User: The target is the DUF3052 domain-containing protein from Candidatus Saccharibacteria bacterium.

Target sequence: MARYSDKSLVNKLGLKTDMTSMFLHAPDEYYEALGIPVQLSDVKQYEFMHAFFTDKSRMAKEAPILVRNLADKGMLWISWPKKSAQKIVPSDITEQDLRDIFLPLGVVDIKVCAVTDVWSGLKFTWRKK

Starting minibinder: MSEIEEIAEAALKHHSRSEVFTALFLIRNILEDPAVARAISDEEREIIRELIELAKELGLEDEYSRVADRLDQ

Folding the sequences together gives this model.
């Protein structure tokens, strides 16, 4: 029996086709699950960003760049491998590592979800006053 | 090996649109500081040019334009 989700990934993530969007290090399975053509935007501020990491050190280096390019009301999704998938996609990242790295940059986590069978996602937005 | 060289070499090995796009995005952000852009080495400049040629082959002309601008000053 084929298994599928009733709820589209685009709806879970809040991605709309009219958003300026950036996808970094995204695996092929993510693009397949989105079910829409990827359009790469060259703008300074993004309304939607989704980055995938397996290496904590790389995530820490790139996080300031990602946040610096996040629009005022933008959504920043960060994904890392689920613990159940780490035999397939090895990683040294935990959910707390995301908070430790990103919260000091002025964003806050507001939502967690499964992005695919392999990848978890944590949604950040700019911290409000 | 420098940060720019590491980023570019990873993308050049895999030849995927997403990896080349990510490399261009990251290098663009590194080069936004004019002092950094003026101080890049000949080696860094050469590997960025290689990455730009790959981007052309992959249809990423818009994405690399800002990187090319930073190289030319």
């Amino acid at each position: 029996m084929a298994r599928y989700s009733d709820k589209s990934l685009v709806n879970k993530l809040g991605l709309k086709t009219d958003m300026t969007s950036m996808f970094l290090h995204a695996p092929d399975e993510y693009y397949e699950a989105l079910g829409i053509p990827v359009q790469l935007s060259d703008v300074k501020q993004y309304e939607f960003m989704h980055a995938f990491f397996t290496d904590k050190s790389r995530m820490a280096k790139e996080a300031p760049i990602l946040v610096r390019n996040l629009a005022d009301k933008g959504m920043l999704w960060i994904s890392w491998p689920k613990k159940s998938a780490q035999k397939i996609v090895p990683s040294d990242i935990t959910e707390q590592d995301l908070r430790d790295i990103f919260l000091p940059l002025g964003v806050v986590d507001i939502k967690v979800c499964a992005v695919t069978d392999v990848w978890s996602g944590l949604k950040f937005t700019w911290r409000k006053k | 090996m420098s940060e720019i060289e590491e980023i570019a070499e990873a993308a050049l090995k895999h030849h995927s649109r997403s990896e080349v796009f990510t490399a261009l995005f990251l290098i663009r952000n590194i080069l936004e500081d004019p002092a950094v852009a003026r101080a890049i080495s000949d080696e860094e400049r050469e590997i960025i040019r290689e990455l730009i040629e790959l981007a052309k082959e992959l249809g990423l002309e818009d994405e690399y334009s800002r990187v090319a601008d930073r190289l030319d000053q």

Advisor: All structures and changes in binding described here are predictions rather than measurements.

User: What happens with binder swaps Ala10 to Glu and His14 to Lys? Neither original residue steadily touches the target.

Advisor: Predicted affinity rises, making this variant the incumbent, the design to beat. Glu10 forms a salt bridge with target Arg58, while Lys14 has no steady partner here. The charge pairing probably helps, though neither swap is tested alone.

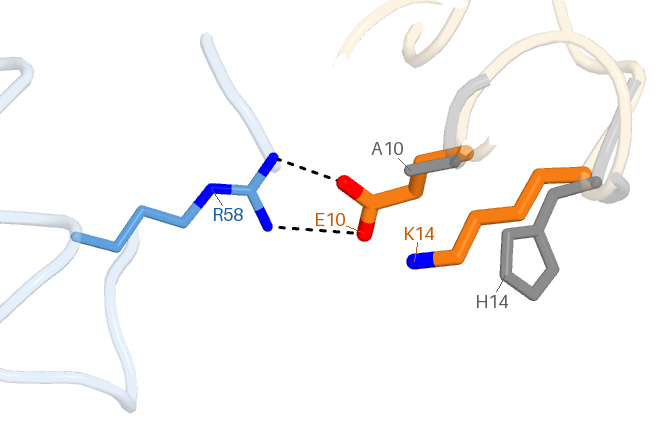
Ala10 to Glu and His14 to Lys with target Arg58; old side chains are gray, new ones orange and target residues blue. Throughout, dashed lines are the polar contacts of just the one model drawn; the text counts only contacts that most of the models share.

User: What about binder Ile27, which has no regular target contact, to Leu?

Advisor: Predicted binding is essentially unchanged, so the incumbent stays. Leu27 also sits clear of the target.

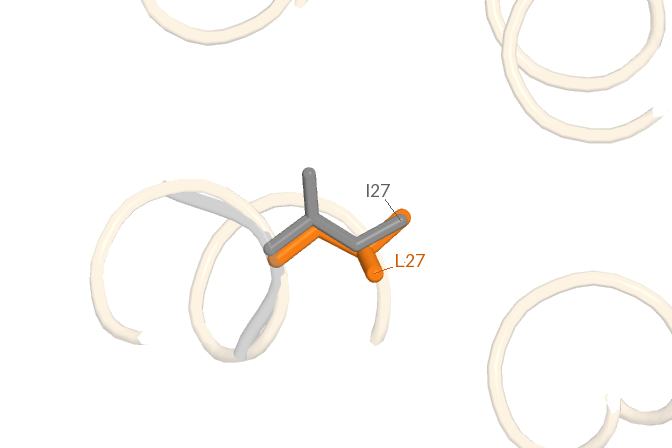
Ile27 to Leu, with no target residue close enough to draw.

User: Binder Phe21, in helix 2, rests against target Met22, Leu40 and Ser41. What if it becomes Asp?

Advisor: The swap is computed to be neutral and is not kept. Asp21 only grazes the target, but the binder shifts, and its Ser18, Glu19 and Arg28 gain hydrogen bonds to the target's Ala26 backbone, His25 and Tyr46, respectively. These may offset the lost packing.

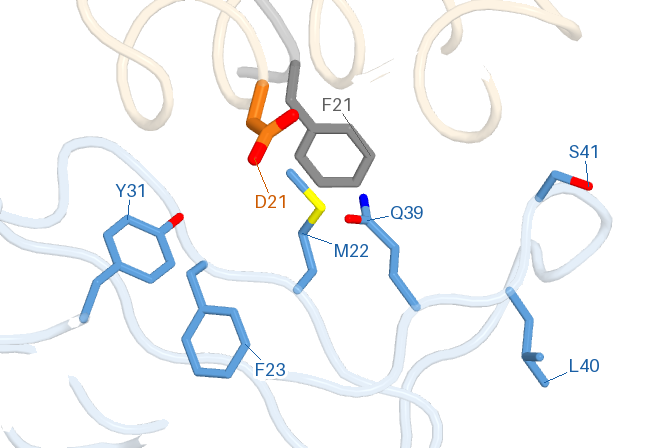
Phe21 to Asp, with target residues including Met22, Phe23, Tyr31 and Leu40.

User: Consider Phe21 to Ile, Leu26 to Asn, Glu32 to Phe and Leu60 to Tyr. Binder Leu26 lies against target Leu24, Glu62 and Ile65, while binder Glu32 and Leu60 make only glancing contact.

Advisor: This is a far poorer predicted binder, with no reliable placement on the target, and it is dropped. Polar Asn may suit Leu26's largely hydrophobic pocket badly, but any of the swaps could contribute.

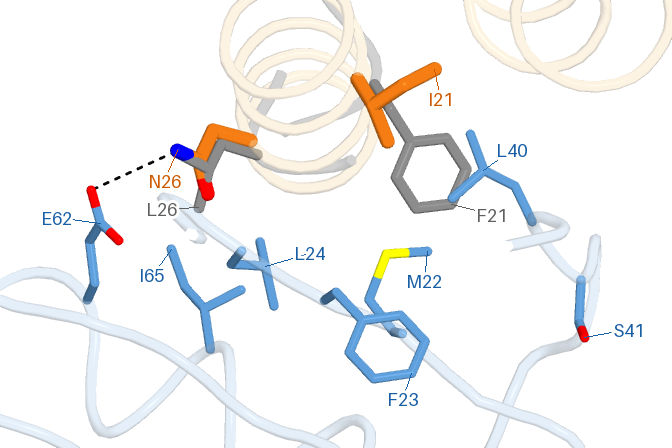
Phe21 to Ile and Leu26 to Asn, with target residues including Met22, Leu24, Leu40 and Ile65.

User: How about Glu6 to Gln with Ser18 to Gln? Binder Glu6 has no steady contact, and Ser18 brushes target Tyr31.

Advisor: The pair is predicted to strengthen binding greatly, and both carry forward. Gln18 packs against target Tyr31 and hydrogen-bonds to the target's Phe23 backbone, while Gln6 just reaches target Arg58. The longer reach at 18 is a plausible cause, though not an isolated one.

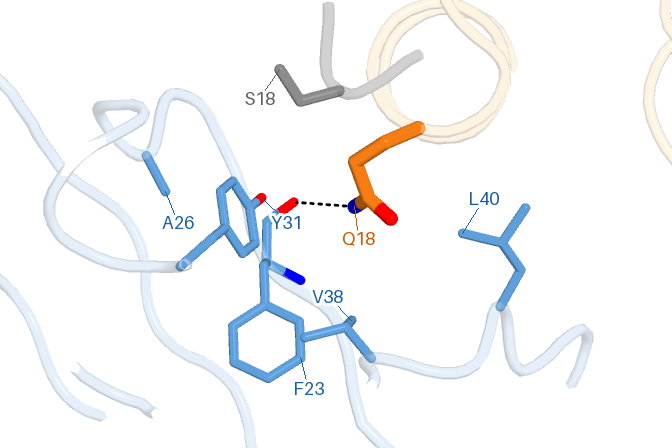
Ser18 to Gln, with target residues including Phe23 and Tyr31.

User: Binder Thr22 now lightly touches target Met22 and Phe23. What does Gly do there?

Advisor: It is computed to be favorable and joins the incumbent. Gly22 skims target Met22 and Leu24, and binder Gln18 loses its backbone hydrogen bond. The contacts do not explain the gain; perhaps removing the side chain lets the helix sit more comfortably.

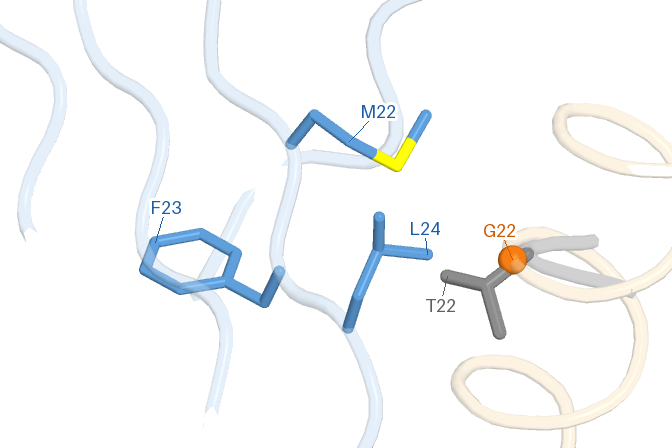
Thr22 to Gly, with target Met22, Phe23 and Leu24.

User: And Phe21 to His with Asp62 to Lys? Binder Phe21 contacts target Met22, Leu40, Ser41 and Asp42, and binder Asp62, in helix 5, lies near that same Asp42.

Advisor: This better predicted binder becomes the incumbent. His21 retains the packing on target Met22 and Leu40 and adds a hydrogen bond to the Ser41 backbone. Lys62 rests against target Asp42, and binder Phe25 reaches target Met49. Both the polar ring and the relief of like-charge repulsion may help.

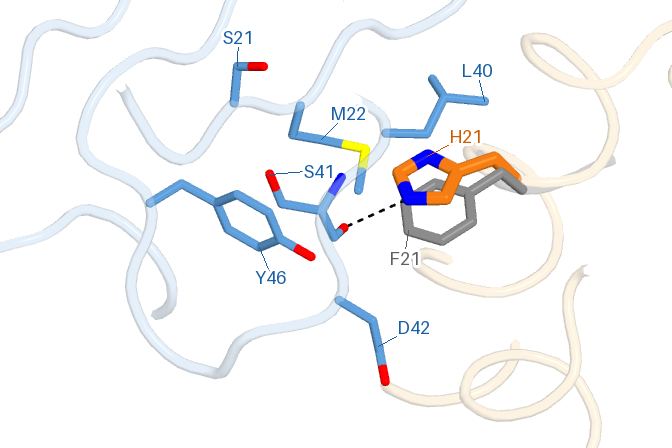
Phe21 to His, with target residues including Met22, Leu40, Ser41 and Asp42.

User: What about Lys14 to Leu and Asn29 to His? Binder Lys14 now forms a salt bridge with target Asp28. Binder Asn29 packs against target Ile65 and hydrogen-bonds to Asn69 and, through backbone, Arg68.

Advisor: Predicted affinity falls, so neither is kept. Leu14 has no steady contact, and His29 keeps target Ile65 and Asn69 but loses Arg68. Binder Phe25 also leaves target Met49, and binder Lys62 leaves target Asp42. The missing salt bridge or the bulkier ring could be responsible.

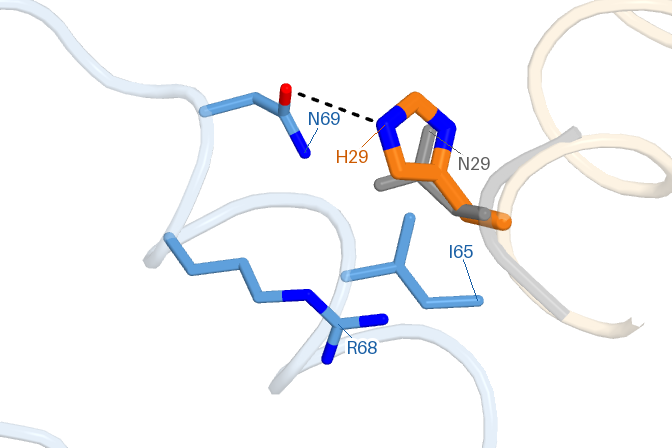
Asn29 to His, with target Ile65, Arg68 and Asn69.

User: Take Glu3 to Arg, Glu10 to Ser, Leu26 to Ala and Glu63 to Pro. Binder Glu3 and Glu63 sit near like charges, target Glu62 and Asp42 respectively, while Glu10 and Leu26 keep their earlier partners.

Advisor: These are predicted to impair binding severely, leaving no trustworthy pose, and the incumbent stands. Ser cannot form the salt bridge, Ala fills less space than Leu, and Pro may disrupt helix 5. Their effects cannot be separated.

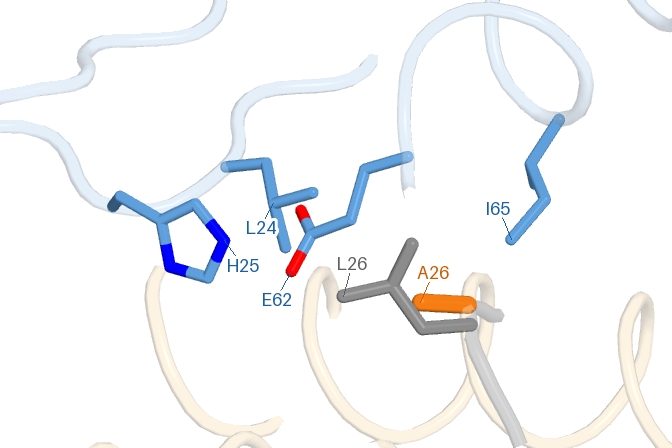
Leu26 to Ala, with target Leu24, His25, Glu62 and Ile65.

User: What of Glu3 to Leu, Glu46 to Arg, Glu63 to Ala and Arg70 to Leu? Binder Glu3 and Glu63 face those same acids; Glu46 and Arg70 have no steady target contact.

Advisor: The set is predicted to improve binding and is adopted whole. Leu3 packs against target Arg58 and Lys61, Ala63 brushes target Asp42, and Arg46 and Leu70 stay clear. Binder His21 gains a hydrogen bond to that Asp42, while binder Arg66 loses its salt bridge there. Less repulsion and the new packing are likely contributors.

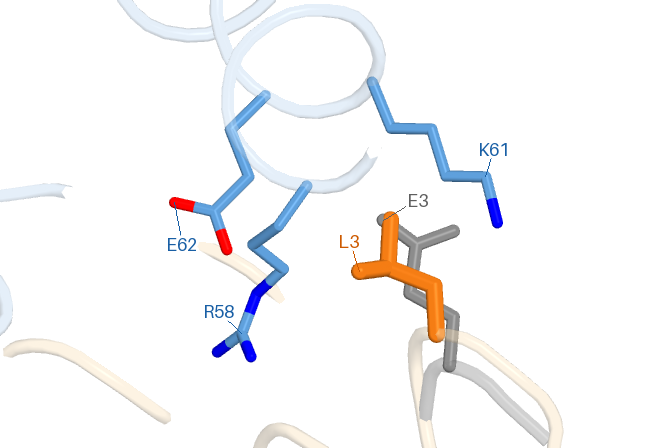
Glu3 to Leu, with target Arg58, Lys61 and Glu62.

User: Suppose Gln6 goes to Glu, Glu10 to Ala, Ile27 to Val and Arg28 to Ala. Binder Gln6 grazes target Arg58, Glu10 pairs with it, Ile27 lacks a partner, and Arg28 skims target Val43, Lys44 and Asn69.

Advisor: Predicted affinity falls sharply, no dependable pose emerges, and the variant is discarded. Losing the Glu10 salt bridge is a reasonable suspect, without being singled out.

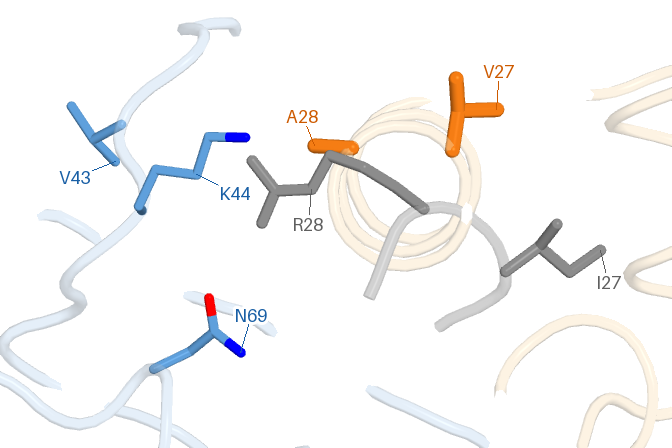
Arg28 to Ala and Ile27 to Val, with target Val43, Lys44 and Asn69.

User: What if binder Leu3, Gln18 and His21 each become Trp, and Leu26 becomes Val? Gln18 rests on target Tyr31, and the others hold the contacts already described.

Advisor: The combination is computed to be strongly unfavorable, so the incumbent remains. Trp3 moves onto target Lys61, Glu62 and Ile65, while Trp18 and Trp21 spread across target Phe23 and Leu40. However, Trp21 lacks the hydrogen bond to target Asp42, and Val26 retains only target Leu24. The large rings probably cannot compensate, and may crowd the interface.

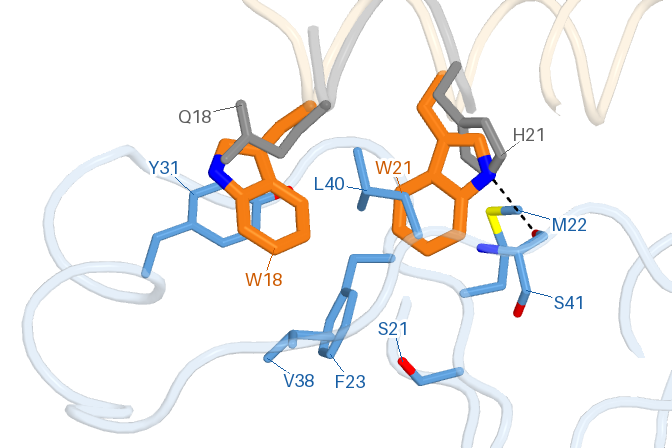
His21 to Trp and Gln18 to Trp, with target residues including Met22, Phe23, Tyr31 and Leu40.

User: And Arg28 to Lys with Lys62 to Gln? Binder Arg28 is only loosely in contact, and Lys62 lies against target Asp42.

Advisor: Predicted affinity holds about level, and the incumbent is retained. Lys28 has no steady contact, while Gln62 still packs against target Asp42, suggesting that a positive charge is optional there.

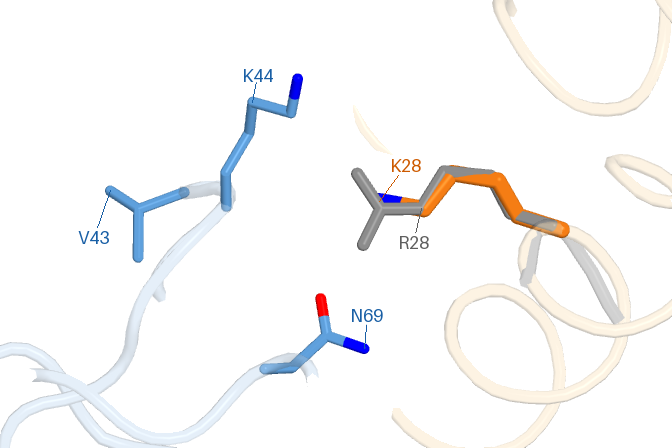
Arg28 to Lys, with target Val43, Lys44 and Asn69.

User: Binder Phe25 nestles among target Met22, Leu24, Tyr46, Met49, Ile65 and Asn69, and binder Leu60, in a loop, grazes target Leu40. What about Phe25 to Ile with Leu60 to Phe?

Advisor: They are predicted to weaken binding and are left behind. Phe60 packs against target Leu40, but Ile25 keeps only target Met22 and Tyr46. Binder Lys14 also loses its salt bridge, despite new hydrogen bonds from it and binder Gln6. Ile probably underfills the pocket that the ring spans.

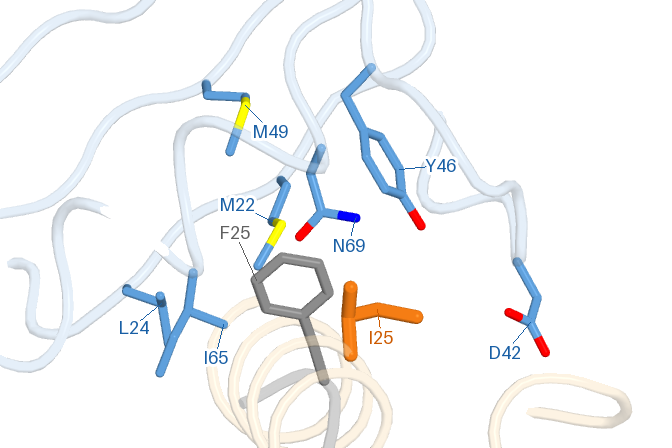
Phe25 to Ile, with target residues including Met22, Leu24, Tyr46, Met49 and Ile65.

User: How do Arg17 to Ile and Glu19 to Asp fare? Binder Arg17 leans on target Leu40, and Glu19 brushes target His25.

Advisor: There is no appreciable predicted change, so the incumbent stays. Ile17 still covers target Leu40, Asp19 grazes target Ala26, and binder His21 loses target Met22. Position 17 seems to contribute packing more than charge.

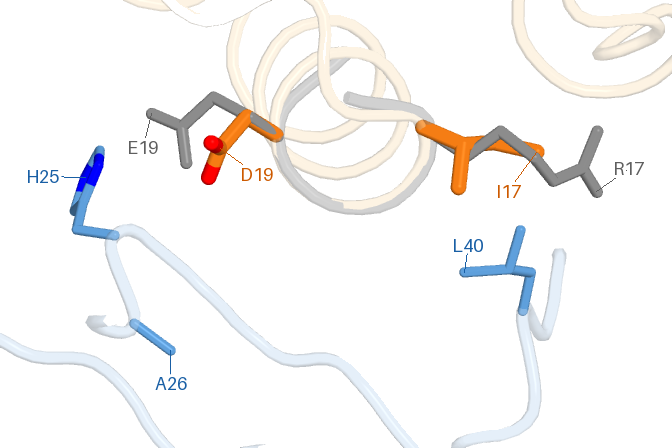
Arg17 to Ile and Glu19 to Asp, with target His25, Ala26 and Leu40.

User: What about Glu10 to Lys and Lys62 to Ala? These binder residues meet target Arg58 and Asp42, respectively.

Advisor: The result is a much poorer predicted binder and is not kept. Neither new residue holds a contact, and the pose shifts. Binder Leu3 and Lys14 lose their partners, although binder Asp33 gains a salt bridge with target Arg68. Repulsion between Lys10 and target Arg58 may displace helix 1, but Ala62 could share the blame.

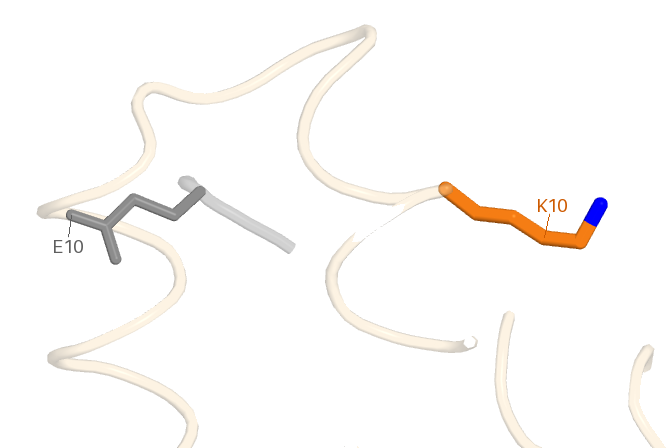
Glu10 to Lys, with the incumbent laid onto the variant's pose and no target residue close enough to draw.

User: Which design is best overall?

Advisor: The incumbent that took up Leu3, Arg46, Ala63 and Leu70. It also carries Gln6, Glu10, Lys14, Gln18, His21, Gly22 and Lys62, and is a far better predicted binder than the start, with a confidently modelled interface.

Its sequence: MSLIEQIAEEALKKHSRQEVHGALFLIRNILEDPAVARAISDEERRIIRELIELAKELGLEKAYSRVADLLDQ

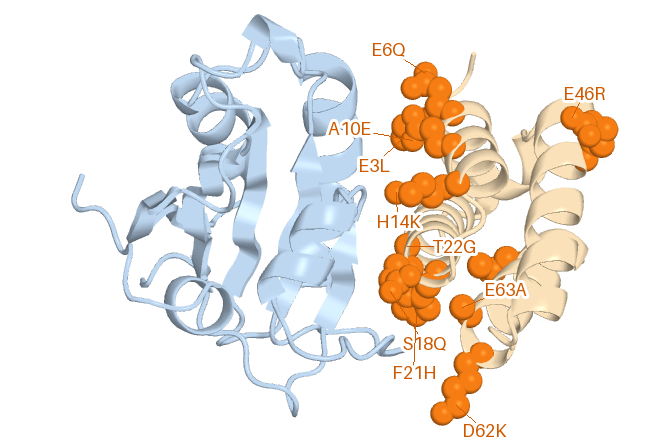
The final complex, with the target pale blue, the binder pale orange and side chains that differ from the start as orange spheres.

User: So what does this target want from a binder?

Advisor: The predictions favor a hydrophobic center on helix 2, with binder Phe25 spanning the pocket around target Met22, Leu24 and Tyr46, and binder Leu26 against target Leu24 and Ile65. Around it, they favor Gly22 and polar residues that also pack: Gln18 on target Tyr31, His21 by target Ser41 and Asp42, and Asn29 by target Asn69.

On helix 1, they favor an acid at 10 for target Arg58, a base at 14 for target Asp28, and Leu3 against target Arg58 and Lys61. On helix 5, Lys or Gln at 62 suits target Asp42.

They argue against shrinking binder Phe25 or Leu26, removing the acid at 10, adding several tryptophans at once, and placing acids beside target Asp42 or Glu62. Most of these preferences are inferred from combined swaps, so individual contributions remain uncertain.